Scientist: The target is a SnoaL-like domain-containing protein from the Colletotrichum orchidearum species complex.

Target sequence: MRSSAIITAALAALATAAPNKWIHVSDVEADDSAYDCLCEDEAWDIARRWLAIFDQEGLEGGKDELATIVAEDLASYDETFGEPTLTLDELWTAIQPLANPTTEDVSYDVNFLLHTCDQIAVNWRYTAVTTGYNSTAPKGTPVELTGTDILRIDLEDRLITNATSNGDWILQSRLLGNVALL

Starting binder: RRPLSEADFDQLRKFFSAIFGNRMAGRFSVMFKKYADDPDALLSALLRIADKVDDPEVYFRMMQMIQKFFFKR

The predicted pose of the binder on its target:
Amino acid sequence: MRSSAIITAALAALATAAPNKWIHVSDVEADDSAYDCLCEDEAWDIARRWLAIFDQEGLEGGKDELATIVAEDLASYDETFGEPTLTLDELWTAIQPLANPTTEDVSYDVNFLLHTCDQIAVNWRYTAVTTGYNSTAPKGTPVELTGTDILRIDLEDRLITNATSNGDWILQSRLLGNVALL
Amino acid sequence: RRPLSEADFDQLRKFFSAIFGNRMAGRFSVMFKKYADDPDALLSALLRIADKVDDPEVYFRMMQMIQKFFFKR
Repeated sequence: MRSSAIITAALAALATAAPNKWIHVSDVEADDSAYDCLCEDEAWDIARRWLAIFDQEGLEGGKDELATIVAEDLASYDETFGEPTLTLDELWTAIQPLANPTTEDVSYDVNFLLHTCDQIAVNWRYTAVTTGYNSTAPKGTPVELTGTDILRIDLEDRLITNATSNGDWILQSRLLGNVALL
Repeated sequence: RRPLSEADFDQLRKFFSAIFGNRMAGRFSVMFKKYADDPDALLSALLRIADKVDDPEVYFRMMQMIQKFFFKR
């Protein structure tokens, strides 16, 4: 059987550059972590324990209790002023009480909370009363303001590794009477 | 500029507590410790903080504090 077929080279098809393709969240954000995302109950528990650090009574368990809430290398930022505490030890130093505070009966309450797999946005309400020390406001004057803290959670140990705080500290200054005695 | 004493740092913490409350005063007190031996760096940091304040009365109070601790004896 004689074959004299000429094999013609196929013409290369023109490659067209595809325009931008929409990427679905599930295609890009697949989490390869072996650890569970935050559920609502855990997010609320973490947020309440974080805020308890700053209320009047603080942490009954002291620094050991703080270590159950935040990572040793916690970075805690303030968006207004940007002066971070960069470790658990620095945060512990920052929260130590004053001998003559300008406010008392300090309480932080959650107004609302949003969360992702590993982040929490907690909107809080600060309430306190003035002590009359170093302030033009009479003792017992109510102080109230709101703010939001953004927390990042390590999903393996469930500790806060990053916190960014947004509070209305200028409103607090006005409520205290804008007086500082030096 | 001379370094600030421990009493000066205590007064600074009390100043910030009276203006911004205890939470912010605590944060700033950690900053003061970082600059304990460098009063020029501390002054620069305090000026940066003051520049972020958009309330004229709070700004004025901060400038009074800076003048007391760094420019008067």

Colleague: Every structure and outcome here is a computed prediction, not a measurement.

Scientist: What happens if the binder changes Arg23 to Gln and Glu57 to Asp?

Colleague: Predicted affinity decreases sharply. Arg23 forms a salt bridge with target Asp149, hydrogen-bonds to Ser165 and rests against Phe54 and Trp169, while binder Glu57 bonds to target Asn178. Losing charge at 23 and reach at 57 may both matter, but the mutant has no reliable placement to inspect.

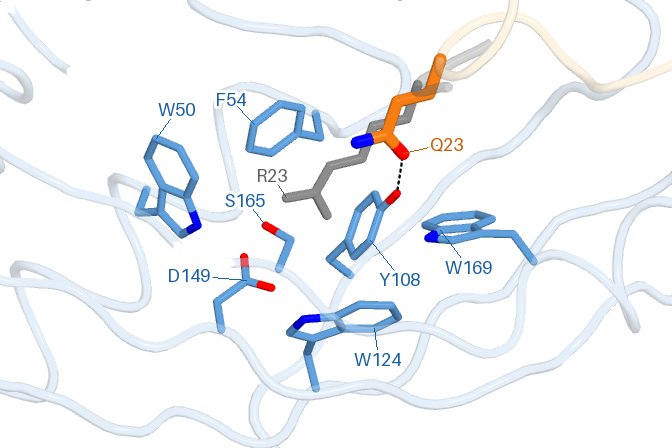
Arg23 to Gln, with the old side chain gray, the new one orange and target residues, including Phe54, Asp149 and Trp169, blue. Only one of the repeated predictions is pictured each time, with dashes for its possible hydrogen bonds; the text counts only contacts that most of the models share.

Scientist: And Phe15 to His with Lys34 to Gly?

Colleague: That mutant is far less likely to bind, by the model, and its docking is uncertain. It replaces a nonpolar ring touching target Ala180 and Leu182 and removes a salt bridge to target Glu90. Glycine may also loosen helix 2. The starting binder remains the template.

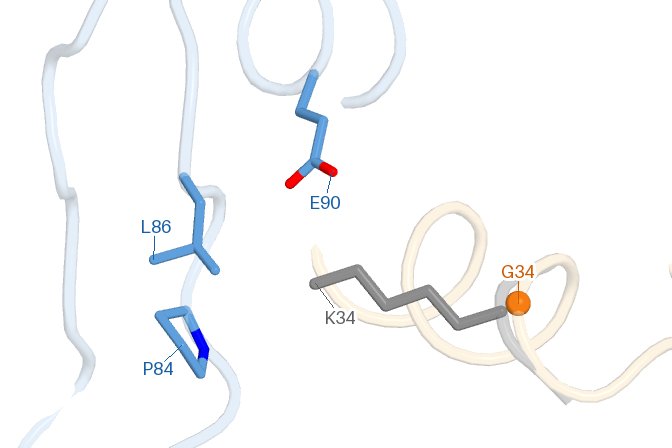
Lys34 to Gly, overlaid on the earlier design's pose, near target Pro84, Leu86 and Glu90.

Scientist: What about Ser17 to Gln and Lys34 to Arg?

Colleague: Predicted affinity increases, and this becomes the template. Ser17 offers only a backbone hydrogen bond to target Thr102, whereas the longer Gln17 lies against target Leu98 and Thr102 and bonds to Asn134 and the Asn100 backbone. Arg34's broad charged tip keeps the bridge to target Glu90 and adds Glu83 and the Pro84 backbone. The binder also shifts, so neither change gets sole credit.

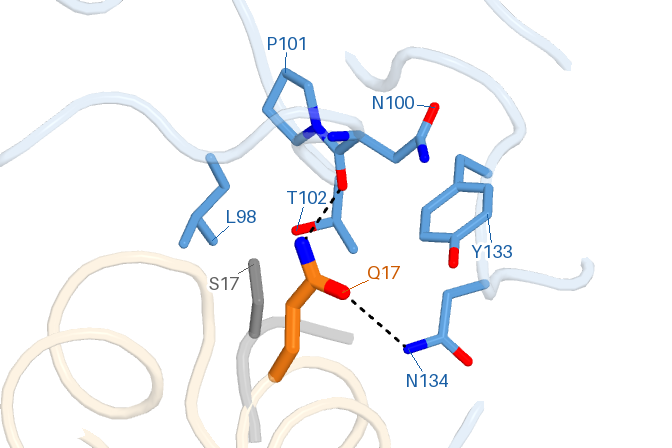
Ser17 to Gln beside target Leu98, Asn100, Thr102 and Asn134.

Scientist: From there, Ile19 to Lys and Arg34 to Lys?

Colleague: Binding becomes much less likely, by the model, with no dependable complex. Ile19 bonds to target Ser173 through its backbone, as lysine also could, and Lys34 docks in the starting binder. Losing arginine's extra bonds may contribute, but the contacts don't explain so large a drop.

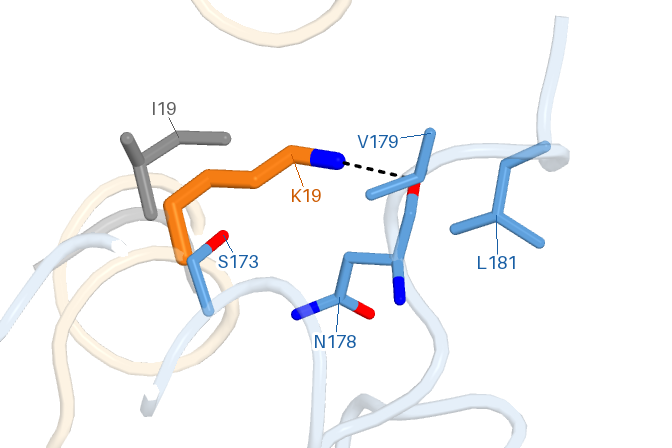
Ile19 to Lys near target Ser173, Asn178 and Val179.

Scientist: Suppose Ile19 to Lys comes with Arg23 to Lys instead?

Colleague: Predicted affinity decreases. Lys19 keeps the backbone bond to target Ser173, so it doesn't always prevent docking. Lys23 trades the template's contacts with target Phe54 and Tyr108 for Phe81 and a bridge to Asp78. Arginine's shape may matter as well as its charge.

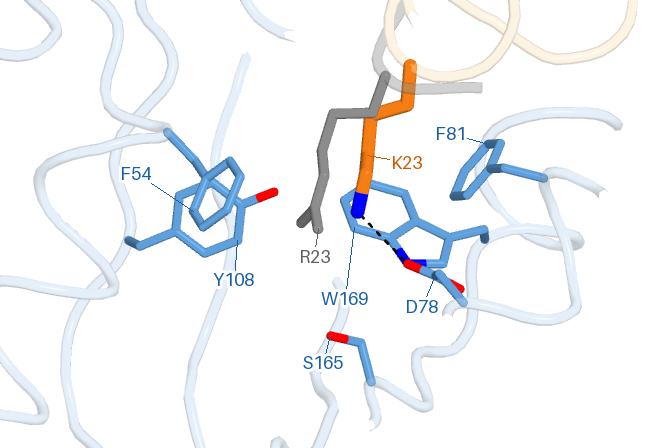
Arg23 to Lys among target Phe54, Asp78, Tyr108 and Trp169.

Scientist: How do Asn22 to Tyr and Arg61 to Leu fare?

Colleague: There is a large decrease in predicted affinity, and no trustworthy structure. Asn22 sits against target Leu98 and Pro101 and bonds to Thr102 and Thr103, a loop that tyrosine may crowd. Leu61 also cannot make arginine's bond to the target's Asn178 backbone.

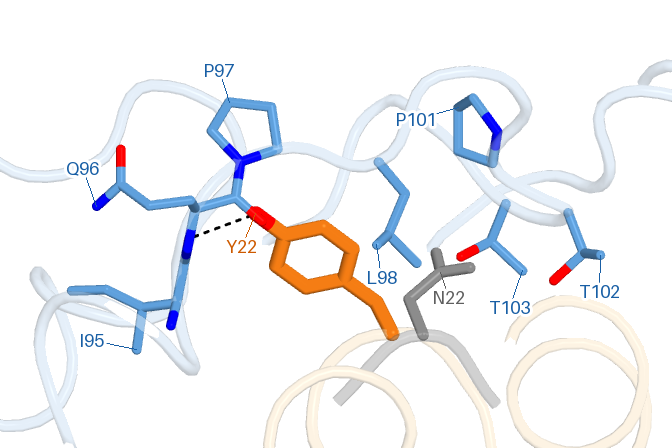
Asn22 to Tyr beside target Leu98, Pro101, Thr102 and Thr103.

Scientist: Arg27 to Pro with Tyr35 to Gln?

Colleague: By the model, this is far less likely to bind, and its position is unresolved. Arg27 bonds to target Ser76 and lies along Asp78 and Phe81, while binder Tyr35 bonds to target Glu83. Proline lacks arginine's hydrogen-bond donors and probably distorts helix 2.

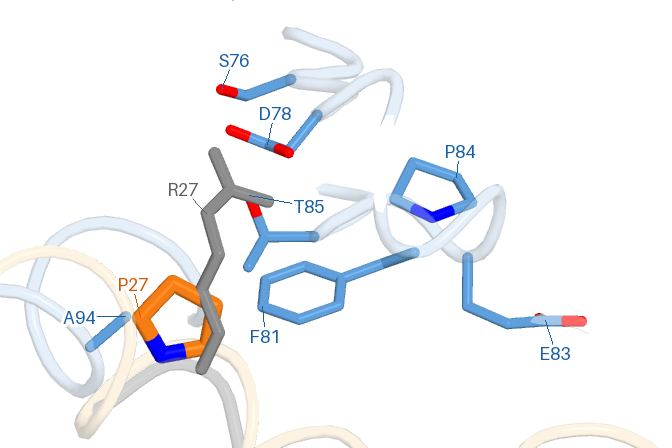
Arg27 to Pro near target Ser76, Asp78 and Phe81.

Scientist: What about Ile19 to Val and Asn22 to Asp?

Colleague: Predicted affinity is about the same, so the template stays. Val19 preserves the backbone bond to target Ser173. Asp22, nearly asparagine's shape, keeps the bonds to target Thr102 and Thr103 and adds one to the Thr103 backbone. That loop seems to suit a small hydrogen-bond acceptor.

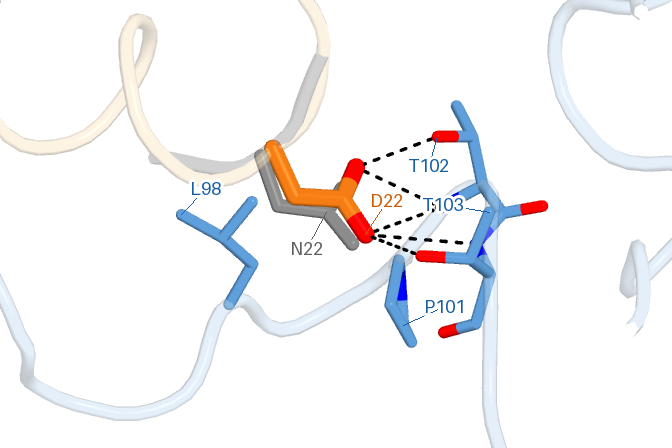
Asn22 to Asp beside target Pro101, Thr102 and Thr103.

Scientist: And Val30 to Ile with Ala45 to Arg?

Colleague: The mutant is less likely to bind, by the model. Arg45 gains a salt bridge with target Glu83, which alanine only grazes. But where Val30 nestles among target Thr85, Glu90, Thr93 and Ala94, isoleucine keeps only Glu90 and Thr93, perhaps because it is too large to settle in.

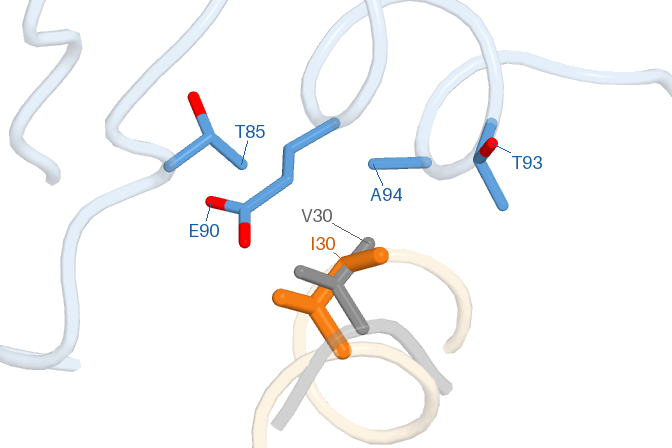
Val30 to Ile among target Thr85, Glu90, Thr93 and Ala94.

Scientist: What do Phe20 to Trp and Ile49 to Tyr do?

Colleague: They decrease predicted affinity. Trp20 keeps target Thr80 and Ile170 and adds Phe81 and Ser173, while Tyr49 leaves target Phe81 for Thr80 and Gly82. Binder Phe16, Gln17 and Ala18 all lose contacts, suggesting that the added bulk displaces helix 1.

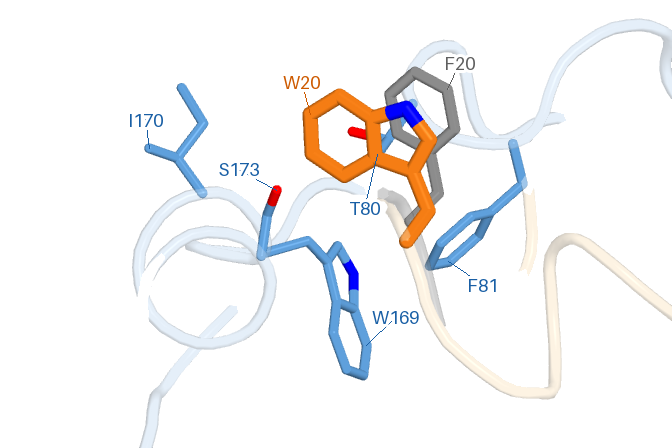
Phe20 to Trp near target Thr80, Phe81, Ile170 and Ser173.

Scientist: Arg27 to Phe and Arg34 to Tyr?

Colleague: Predicted affinity falls steeply, leaving no credible arrangement. Phenylalanine cannot hydrogen-bond to target Ser76, and tyrosine cannot form salt bridges with target Glu83 and Glu90. This acidic surface probably favors positive charge on helix 2.

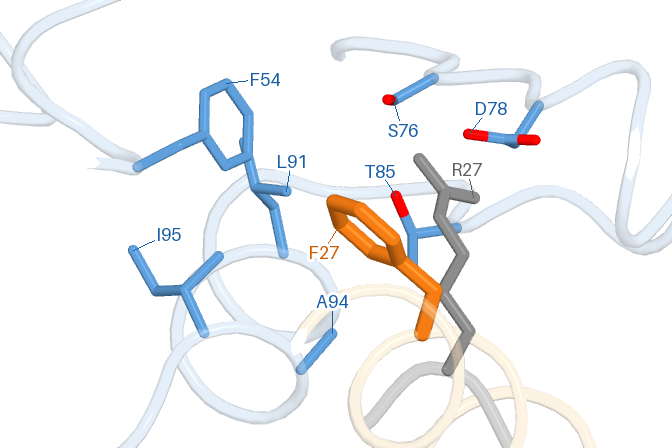
Arg27 to Phe, overlaid on the earlier design's pose, near target Ser76, Asp78 and Thr85.

Scientist: How about Lys14 to Val with Gly26 to Pro?

Colleague: The model makes binding far less likely and cannot place the mutant reliably. Lys14 touches target Asn134 and bonds to it through the backbone, while Gly26 only brushes target Ala94. Valine and especially proline suit helices poorly, so the damage may be to the binder's shape.

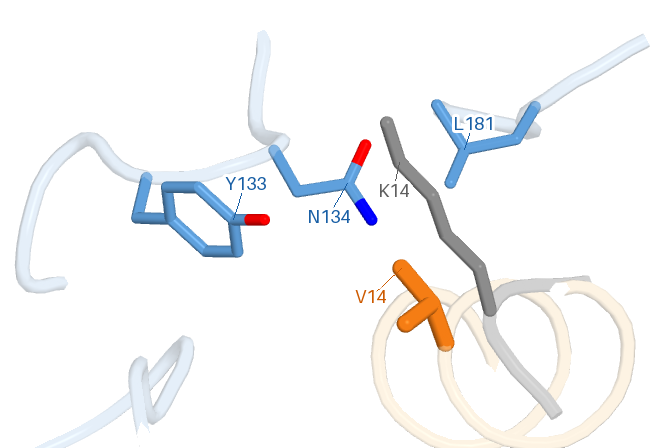
Lys14 to Val beside target Tyr133 and Asn134.

Scientist: And Gln17 to Ser with Met31 to Thr?

Colleague: Predicted affinity decreases greatly. Ser17 gives up glutamine's loop contacts for a backbone bond to target Thr102. Met31 lies against target Phe81 and Glu83, but the shorter threonine scarcely reaches Glu83. Both positions may need the length.

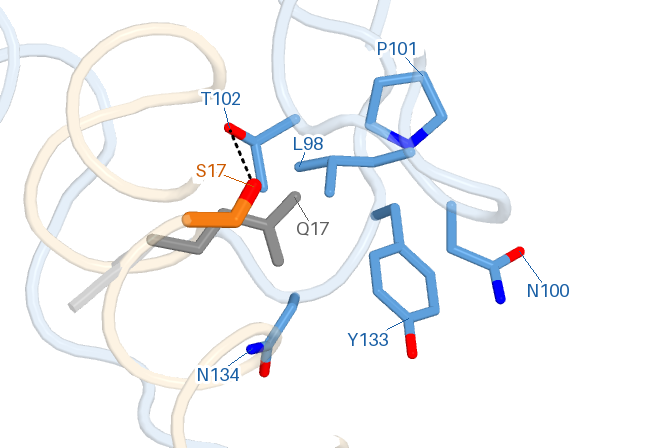
Gln17 to Ser near target Leu98, Asn100, Thr102 and Asn134.

Scientist: What about Ala18 to Gln and Glu57 to Ile?

Colleague: Predicted affinity is essentially unchanged, and neither is kept. Gln18 leans on target Asn134 and Asn178 but loses a backbone bond to the latter. Ile57 keeps target Val179 and loses Ala180. These positions may be tolerant, or the effects may cancel.

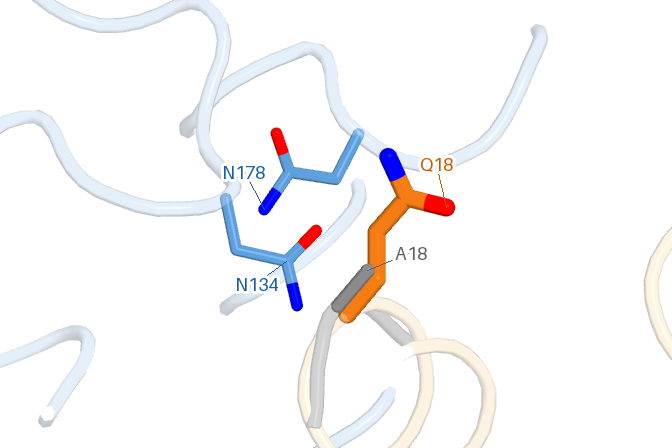
Ala18 to Gln beside target Asn134 and Asn178.

Scientist: Met31 to Leu with Lys52 to His?

Colleague: This mutant is more likely to bind, by the model, and becomes the template. Leu31 retains the contacts with target Phe81 and Glu83. His52 swaps a salt bridge with target Glu79 for close contact and a bond to its backbone. Binder Arg34 and Tyr35 lose their links to target Glu83, so the contacts don't clearly explain the gain.

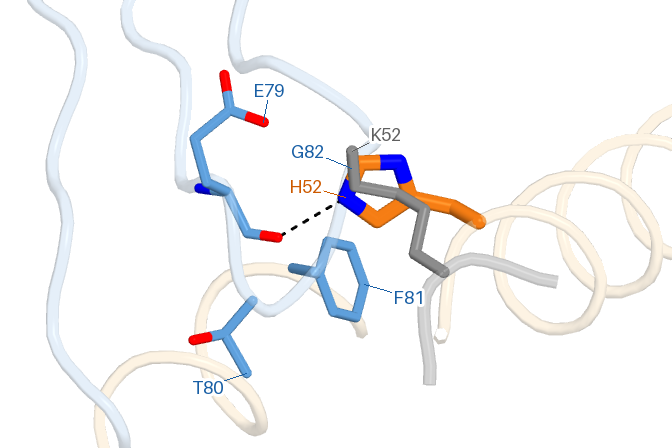
Lys52 to His beside target Glu79, Thr80, Phe81 and Gly82.

Scientist: What happens with Lys14 to Glu, Asn22 to Asp, Met24 to Phe and Ile49 to Val?

Colleague: Predicted affinity increases, and all four enter the template. Phe24 keeps methionine's contacts with target Asp78 and Phe81 and adds Thr80 and Trp169, plausibly fitting this aromatic patch better. Glu14 gains a side-chain bond to target Asn134, Asp22 bonds to the backbones of target Thr102 and Thr103, and Val49 still touches target Phe81 and Glu83. Nearby, binder Arg23 now bridges to target Asp78. No single change's effect is isolated.

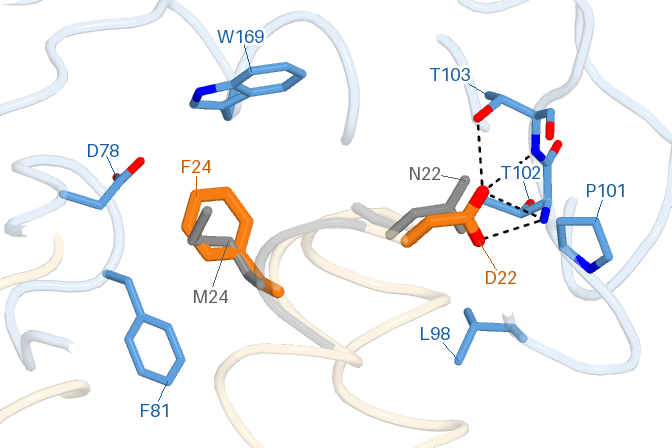
Asn22 to Asp and Met24 to Phe, with target Asp78, Phe81, Thr102, Thr103 and Trp169.

Scientist: And Gly26 to Ala with Val53 to Ala?

Colleague: Binding is less likely, by the model, so the template stands. Ala26 presses on target Ala94, which glycine only skims, and binder Arg27 loses contact with target Asp78. The added methyl may nudge helix 2. Position 53 hardly meets the target either way, though shrinking it could loosen the binder itself.

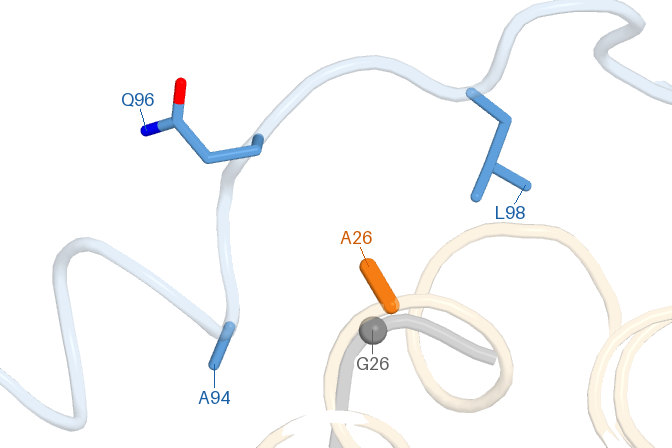
Gly26 to Ala near target Ala94, Gln96 and Leu98.

Scientist: Which design is best overall?

Colleague: The current template, carrying Glu14, Gln17, Asp22, Phe24, Leu31, Arg34, Val49 and His52. Its predicted affinity is far above the starting binder's, and its interface is modelled with confidence.

Final binder: RRPLSEADFDQLREFFQAIFGDRFAGRFSVLFKRYADDPDALLSALLRVADHVDDPEVYFRMMQMIQKFFFKR

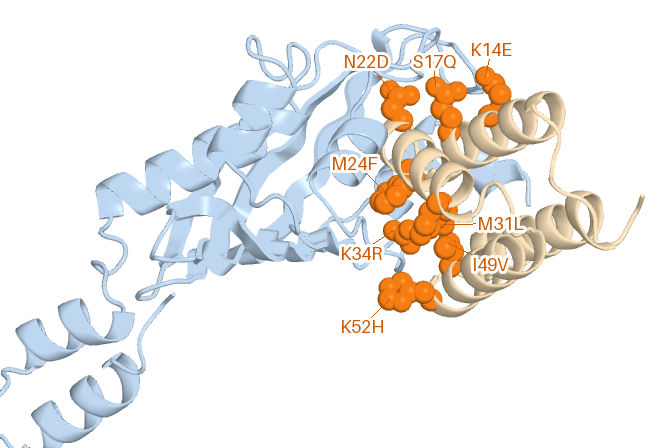
The whole final complex, with the target pale blue, the binder pale orange and side chains that differ from the start as orange spheres.

Scientist: So what does this target want from a binder?

Colleague: The changes come in groups, so each preference is an inference. The predictions favor arginines at binder positions 23, 27 and 34, facing target Asp78, Ser76 and Glu90. Around target Thr80 and Phe81 they favor nonpolar side chains: phenylalanine at 20 and 24, leucine at 31, and valine or isoleucine at 49, with histidine at 52 alongside. For the target loops bearing Thr102 and Asn134, they favor hydrogen-bonding partners: glutamine at 17, aspartate or asparagine at 22, and glutamate or lysine at 14.

Near target Ala94, they favor staying small, with glycine at 26 and valine at 30. They disfavor proline in helix 2, neutral replacements for its arginines, shorter side chains at 17 and 31, and added aromatic bulk at 20, 22 and 49.